The target is a HicB-like antitoxin domain-containing protein from the Terrabacteria group.

Target sequence: MRYTVVIEKGETSYGAYVPDLPGCIAVGETLEEVKTLIAEAIEFHLEAILEDGLPIPQPTSIAHEVEVLN

Starting nanobody, numbered sequentially along the chain: EVQLVESGGGVVQPGRSLRLSCAASGFTVSDSFLHWVRQAPGKGLEWIGNIFPDGNTFYNPSLKSLVTISRDDSTNTLYLQMNSLRAEDTAIYYCAKIELGGAFYPGSRKGLYWGKGTLVTVSS

Co-folded model of the target and the binder:
């Protein structure tokens, strides 16, 4: 099962969020770090959902890139 | 020192609107990943939404139509606009910053900076 992750680069850090898991977010100094942190955050987020007896949200989000010419 | 101070809470009638403020110091809001969360009496923390450095906002789907997050870079302040308030919106509202190497997810309390919160009471 794969969840789509969106990563934003800030001036001093990277932030990642998961569209299908609202509130699942990580922040790191580098792209590599934030990728690791969000993977761990997803695992803990899903564990918390299961502990509460709730259904696992299905990954329905898709990332699409569009080239803009200028 | 990272500090977050919430304000703007109070007693408000159902159906009204309210804007909360979060004054930030020790960091720049325009370069930060910031969140609003709330805790109703006797309940766990509920994530409201966040704002990313590029100005993009993301919301809890259950609250998306009722809230708007914004910031004012010149005053280094984060805002939460709440509309059509209901009794169930009574809670302490917090702004939070995820520190570097931190994450937010259900049950997480580590790696976050929190304000002391501001109480919103929705009552007739």
């Amino acid at each position: 099962m794969r969840y789509t992750v969106v990563i934003e680069k800030g001036e001093t850090s990277y932030g990642a969020y998961v569209p299908d898991l609202p509130g699942c977010i990580a922040v790191g100094e580098t792209l590599e770090e934030v990728k690791t942190l969000i993977a761990e955050a997803i695992e803990f987020h899903l564990e918390a959902i299961l502990e509460d007896g709730l259904p696992i949200p299905q990954p329905t989000s898709i990332a699409h890139e569009v080239e803009v010419l200028n | 020192e990272v500090q977050l101070v919430e304000s703007g809470g109070g007693v408000v009638q159902p159906g009204r609107s309210l804007r909360l403020s979060c004054a930030a110091s020790g960091f720049t809001v325009s370069d930060s990943f910031l969140h609003w969360v709330r805790q109703a009496p006797g309940k766990g923390l509920e994530w409201i939404g966040n704002i990313f450095p590029d100005g993009n906002t993301f919301y809890n789907p259950s609250l998306k139509s009722l809230v708007t997050i914004s910031r004012d870079d010149s005053t280094n302040t984060l805002y939460l606009q709440m509309n059509s308030l209901r009794a169930e919106d009574t809670a302490i509202y917090y702004c939070a910053k995820i520190e570097l190497g931190g994450a937010f997810y259900p049950g997480s309390r580590k790696g976050l900076y929190w304000g002391k919160g501001t109480l919103v009471t929705v009552s007739s």

All structures and effects on binding described here are computed predictions rather than measurements.

The binder is first altered by p.Gly101Leu, in CDR3, and its predicted grip on the target is thereby loosened. Gly101 makes a backbone-to-backbone hydrogen bond with target Val27, a strand residue, whereas the leucine mutant cannot be placed reliably on the target. Glycine may allow a close approach or a backbone shape that leucine does not. The starting design remains the current lead.

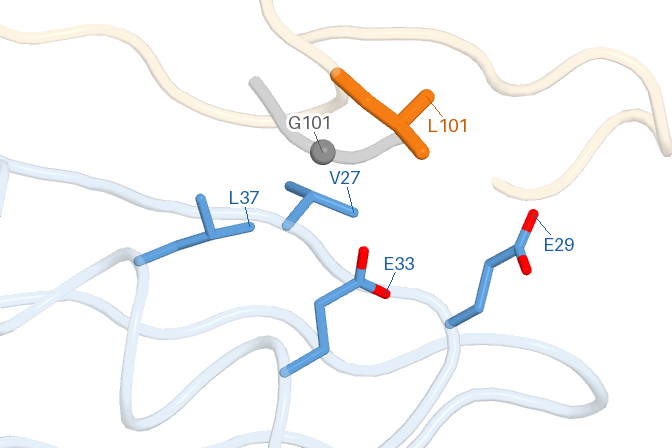
The p.Gly101Leu swap beside target Val27, Glu29, Glu33 and Leu37, with the old side chain gray, the new one orange and the target's residues blue. The close-ups each come from a single predicted structure, whose polar contacts are dashed; the text goes by what most predictions agree on, which may be fewer bonds.

Together, p.Phe52Tyr in CDR2 and p.Ile98Asp in CDR3 make predicted binding weaker, and neither is kept. Phe52 rests against target Glu8, Gly15 and Tyr17, and Ile98 against target Ile25 and Val27; the mutant's position is uncertain. A charged aspartate facing hydrophobic side chains is a plausible cause, but its effect cannot be separated from that of the tyrosine.

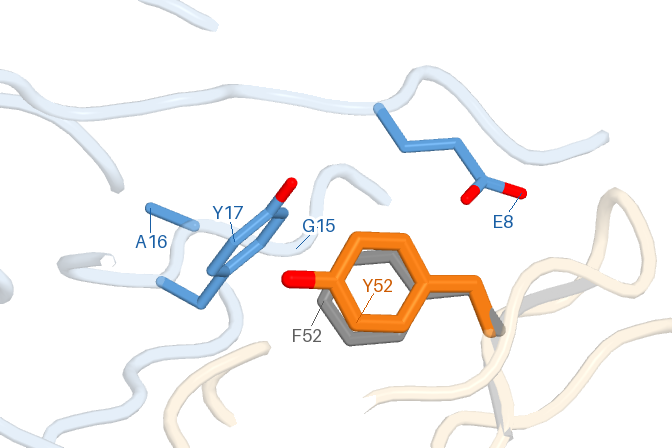
The p.Phe52Tyr swap, with the mutant laid onto the earlier design's pose, near target Glu8, Gly15, Ala16 and Tyr17.

The computed effect of p.Phe58Arg, in CDR2, is roughly neutral. Arginine lies against target Tyr17 as phenylalanine does, although binder Phe52 loses touch with target Gly15. The long side chain and its flat guanidinium group can probably stand in for the ring. The current lead is unchanged.

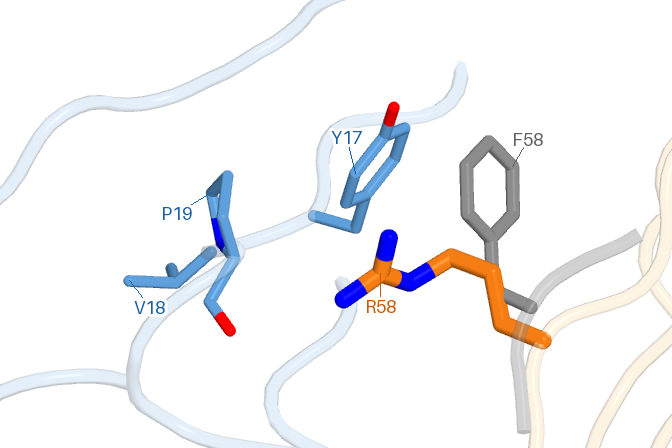
The p.Phe58Arg swap with target Tyr17, Val18 and Pro19.

The p.Gly102Val mutant is predicted to bind about as tightly as the current lead and is not adopted. This CDR3 position keeps its main-chain hydrogen bond to target Val27, while binder Ala103 trades contact with target Ala26 for Leu37 and Ala41. Since the bond uses backbone atoms, it can survive a change of side chain.

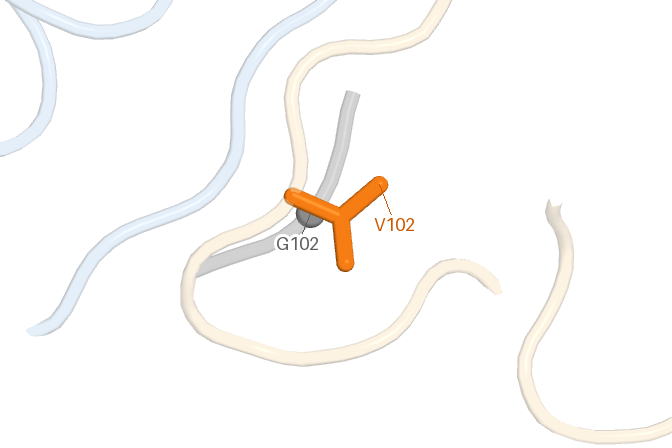
The p.Gly102Val swap, with no target residue close enough to be drawn.

Further along CDR3, p.Pro106Thr reads as a non-event for modelled binding. Proline touches target His45 and Ala48; threonine keeps the Ala48 contact and engages His45 through a backbone hydrogen bond. The exchange of packing for a polar contact seems about even, and Pro106 stays.

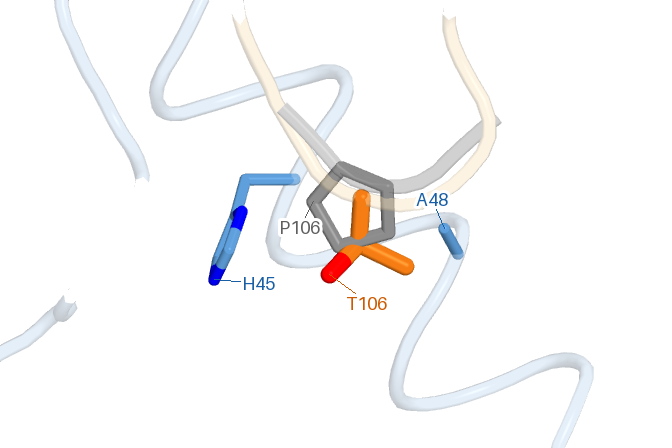
The p.Pro106Thr swap next to target His45 and Ala48.

The binder is next altered by p.Phe33Tyr, in CDR1, and its predicted grip tightens. Phe33 lies across target Ser13, Tyr14, Gly15 and Val27. Tyrosine keeps the packing with Gly15 and Val27 and adds a hydrogen bond to the Gly15 backbone, so its hydroxyl may help anchor the ring. Elsewhere, target Ile25 contacts binder Phe52 in place of Trp47, and binder Asp31 is no longer near the like charge of target Glu11. This mutant becomes the current lead.

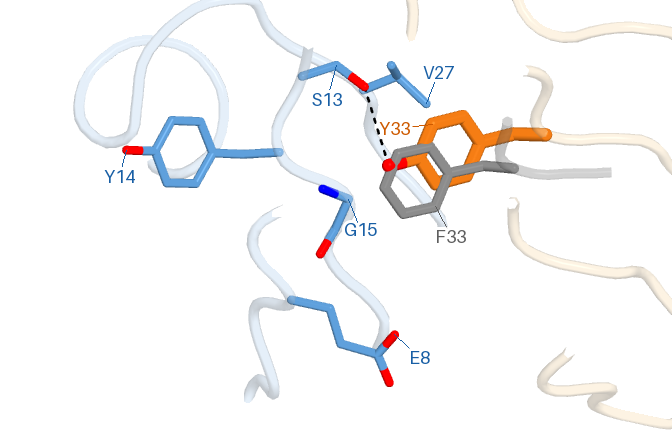
The p.Phe33Tyr swap among target Glu8, Ser13, Tyr14, Gly15 and Val27.

Combining p.Tyr33Phe with p.Gly101Trp makes predicted binding much weaker, and no dependable arrangement of the complex emerges. The first swap removes the hydroxyl that bonds to target Gly15, and the second puts a bulky ring where the binder's backbone meets target Val27. Both probably contribute, given the earlier results at these positions. Tyr33 and Gly101 are retained.

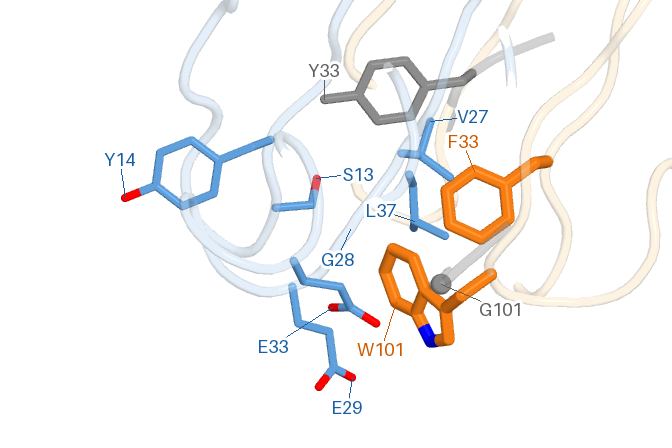
The p.Gly101Trp and p.Tyr33Phe swaps with target Ser13, Tyr14, Val27, Gly28, Glu29, Glu33 and Leu37.

The computed effect of p.Phe58Gly with p.Phe104Asn is strongly detrimental, and the pair is dropped. In the current lead, Phe58 meets target Tyr17, while Phe104 in CDR3 pairs its backbone with that of target Ile25. The mutant has no trustworthy placement. Removing both rings may cost nonpolar packing or loop support, though the share of each swap is unknown.

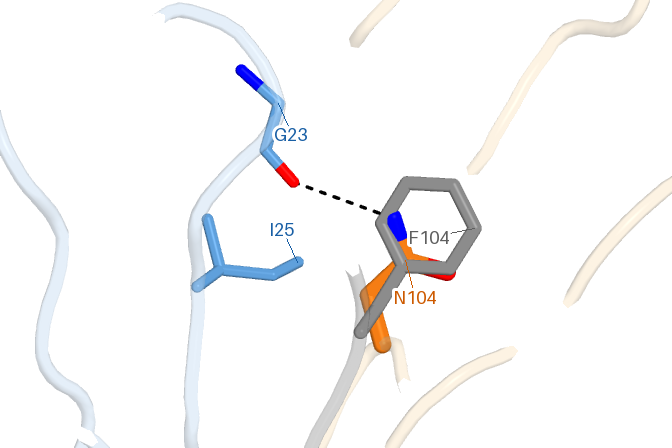
The p.Phe104Asn swap near target Gly23 and Ile25.

The p.Gly102Trp mutant is expected to bind about as tightly as the current lead, which stays in place. The backbone hydrogen bond to target Val27 persists, and the indole ring gains no contact. There appears to be room for bulk at this position, but little for that bulk to engage.

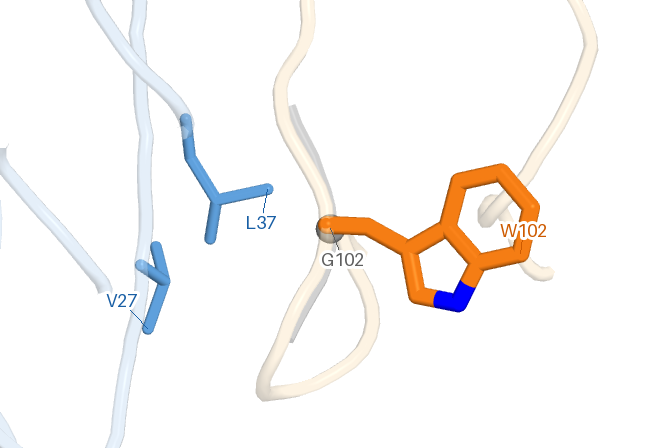
The p.Gly102Trp swap with target Val27 and Leu37.

The CDR3 swap p.Tyr105Gly counts as a loss for predicted binding and is set aside. Tyr105 leans on Phe44 and His45 in a target helix, and without its side chain the binder's placement becomes uncertain. Glycine offers nothing to replace that aromatic packing and may also make the loop more flexible.

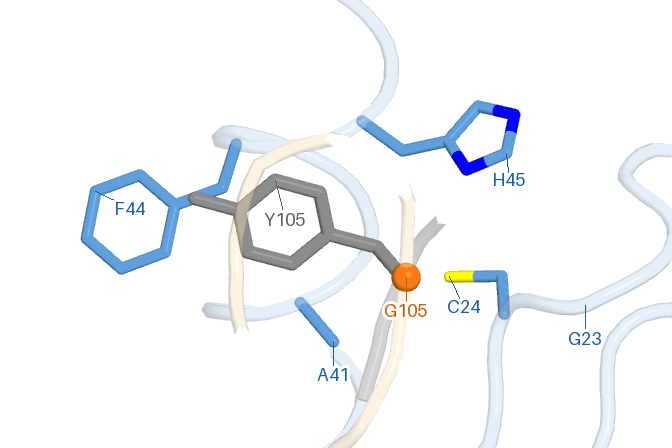
The p.Tyr105Gly swap beside target Gly23, Cys24, Ala41, Phe44 and His45.

When CDR3 is altered by p.Glu99Phe and p.Ala103Glu, the modelled grip is greatly loosened. Glu99 only grazes target Val27, while Ala103 sits against target Ala26; the mutant's contacts cannot be assigned with confidence. A larger, charged residue may fit poorly in the alanine's nonpolar surroundings, but the phenylalanine could also disturb the loop. Neither swap is carried forward.

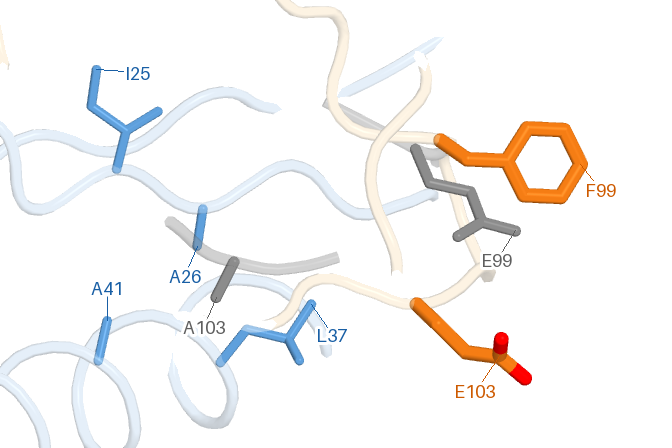
The p.Ala103Glu and p.Glu99Phe swaps, with the mutant laid onto the earlier design's pose, near target Ile25, Ala26, Leu37 and Ala41.

The swap p.Tyr33Leu makes predicted binding weaker and leaves the binding geometry unresolved. Leucine cannot form the tyrosine's hydrogen bond to target Gly15, and it has no flat ring to lay over target Gly15 and Val27. Hydrophobicity alone seems insufficient here, and Tyr33 stays.

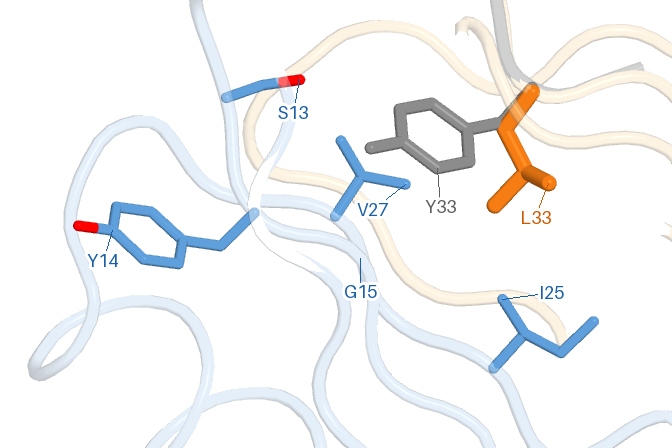
The p.Tyr33Leu swap among target Ser13, Tyr14, Gly15, Ile25 and Val27.

The computed effect of p.Phe58Arg, now made alongside Tyr33, is again about neutral. Arginine preserves the contact with target Tyr17 and forms a salt bridge with target Glu8, while binder Asn50 loses its packing against target Ile25. A salt bridge often barely repays the cost of stripping water from its charges, which may apply here. Phe58 is kept.

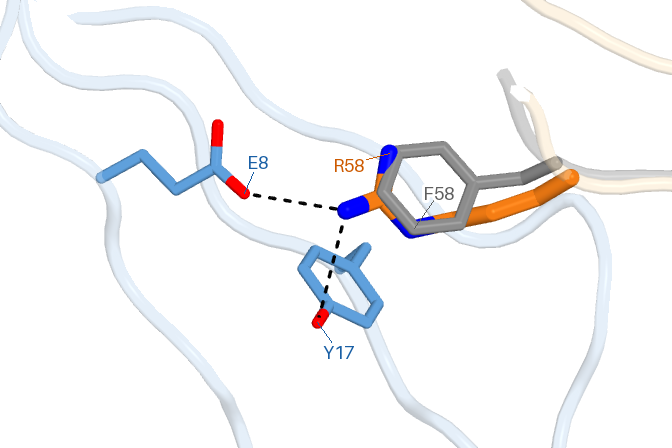
The p.Phe58Arg swap with target Glu8 and Tyr17.

The mutant carrying p.Ile98Leu and p.Gly102Ser is predicted to bind far more tightly than the current lead, and it takes over that role. Leu98 touches target Ile25 and Val27 just as isoleucine does, and Ser102 keeps the backbone bond to Val27. Binder Tyr33 actually loses its hydrogen bond to target Gly15, and binder Asn50 its packing against target Ile25. These contacts do not explain the gain, and neither swap can be credited alone.

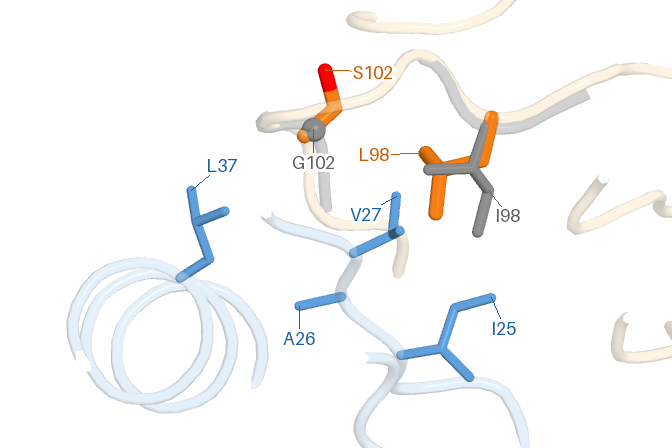
The p.Ile98Leu and p.Gly102Ser swaps beside target Ile25, Ala26, Val27 and Leu37.

The swap p.Ser102Thr amounts to a loss for modelled binding, so serine stays. The main-chain bond to target Val27 survives, but binder Ala103 no longer rests on target Ala26. The added methyl group may nudge the loop. However, the similarly branched valine also gives up that contact and is tolerated in the starting design, where Ala103 finds other partners, so any penalty seems to depend on context.

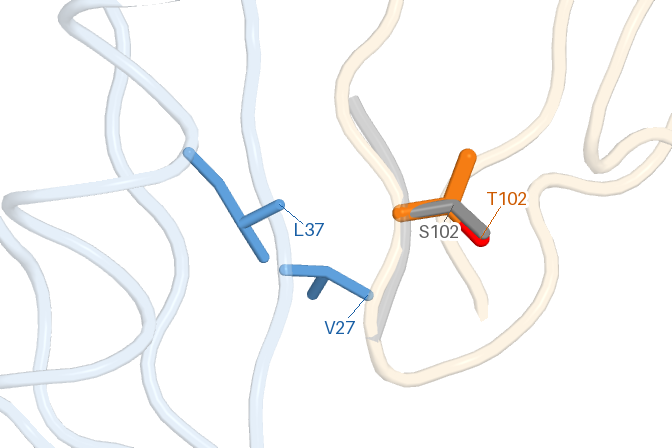
The p.Ser102Thr swap near target Val27 and Leu37.

CDR2 is altered by p.Asp54Ser, and the binder's predicted grip is thereby tightened. Aspartate holds a negative charge close to target Glu8, whereas neutral serine forms a hydrogen bond with it. Replacing repulsion with attraction is the likely benefit. In addition, binder Tyr33 gains hydrogen bonds to target Ser13 and the Gly15 backbone, and binder Phe52 gains contact with that glycine. This mutant becomes the current lead.

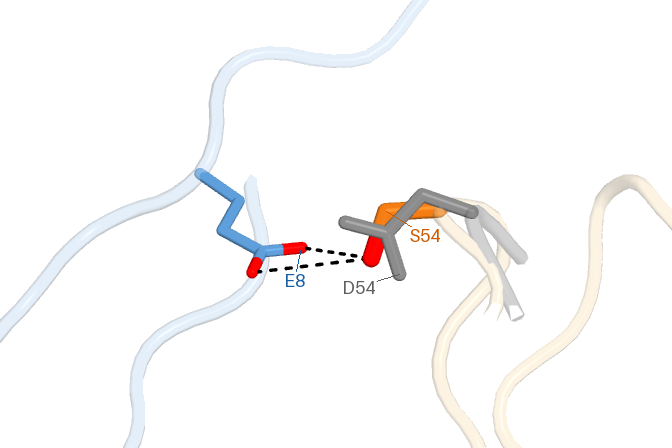
The p.Asp54Ser swap next to target Glu8.

The swap p.Tyr105Glu makes computed binding weaker and is not kept. Glutamate still touches target Phe44 but gives up His45. Other contacts shift as well: binder Ala103 reaches target Ala41 and Phe44, while binder His35 and Leu98 part from target Ile25, and binder Leu100 from target Val27. Taken with the glycine mutant, this suggests that the helix is better matched by an aromatic ring.

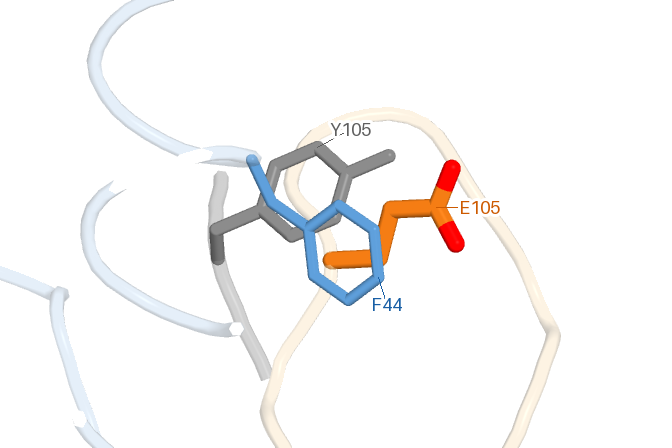
The p.Tyr105Glu swap, with the old binder laid onto the new pose, beside target Phe44.

The predicted effect of p.Asn50Pro, in CDR2, is strongly detrimental. Asparagine only brushes target Ile25, and proline packs against it, so the contacts do not account for the result. Proline lacks a backbone amide hydrogen and restricts the chain's shape, which may strain the nanobody's own fold. Asn50 is retained.

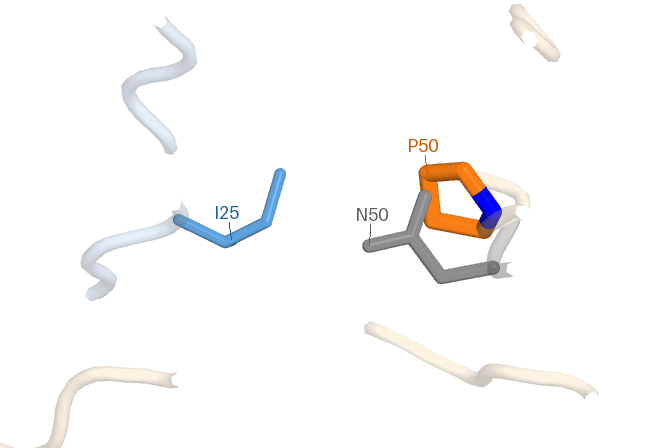
The p.Asn50Pro swap with target Ile25.

The p.Phe104Leu mutant is expected to bind less tightly than the current lead and is discarded. Leucine keeps the backbone bond to target Ile25 and also packs against that residue. Elsewhere, binder Leu100, Tyr105 and Pro106 gain contacts, while binder His35, Phe52 and Ala103 lose theirs with target Ile25, Ala16 and Leu37, respectively. This mixed picture gives no clear cause, although the ring may help set how the loop sits.

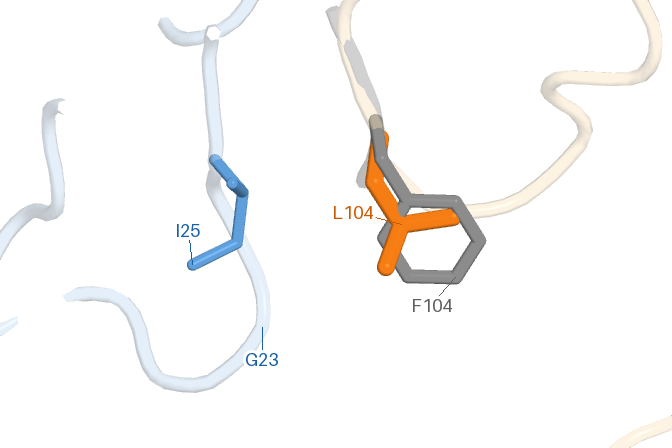
The p.Phe104Leu swap near target Gly23 and Ile25.

The best design of the series carries p.Phe33Tyr, p.Asp54Ser, p.Ile98Leu and p.Gly102Ser. Its predicted binding is far better than that of the start, and its interface is modelled with confidence.

Final sequence: EVQLVESGGGVVQPGRSLRLSCAASGFTVSDSYLHWVRQAPGKGLEWIGNIFPSGNTFYNPSLKSLVTISRDDSTNTLYLQMNSLRAEDTAIYYCAKLELGSAFYPGSRKGLYWGKGTLVTVSS

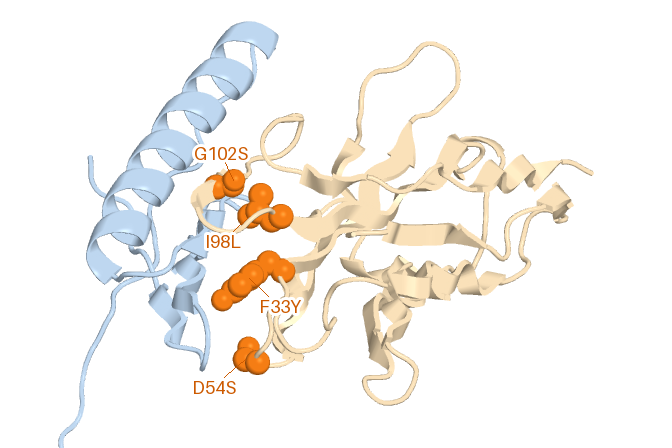
The whole final complex, with the target pale blue, the binder pale orange and the side chains that differ from the start as orange spheres.

The predictions favor a binder whose CDR3 runs along the target strand from Ile25 to Val27, held by backbone hydrogen bonds from binder positions 101, 102 and 104. Nonpolar packing surrounds this pairing: binder Leu98 covers target Ile25 and Val27, binder Ala103 meets target Ala26 and Leu37, and binder Tyr105 lays its ring against target Phe44 and His45. Glycine is preferred at 101 and phenylalanine at 104. Leu98 and Ser102 are favored as a pair; position 102 accepts larger residues in earlier designs, but without benefit.

Outside CDR3, the predictions favor tyrosine at binder position 33, where it combines ring packing with hydrogen bonds to target Ser13 and Gly15, and a small, neutral hydrogen-bond donor at 54, facing target Glu8. Binder Phe52 and either phenylalanine or arginine at 58 cover target Tyr17.

They disfavor bulk at binder position 101, proline at 50, threonine in place of Ser102, a negative charge at 54, and loss of the aromatic ring at 33, 104 or 105. Acidic residues at 98 and 103 are also suspect, although each is seen only alongside another swap.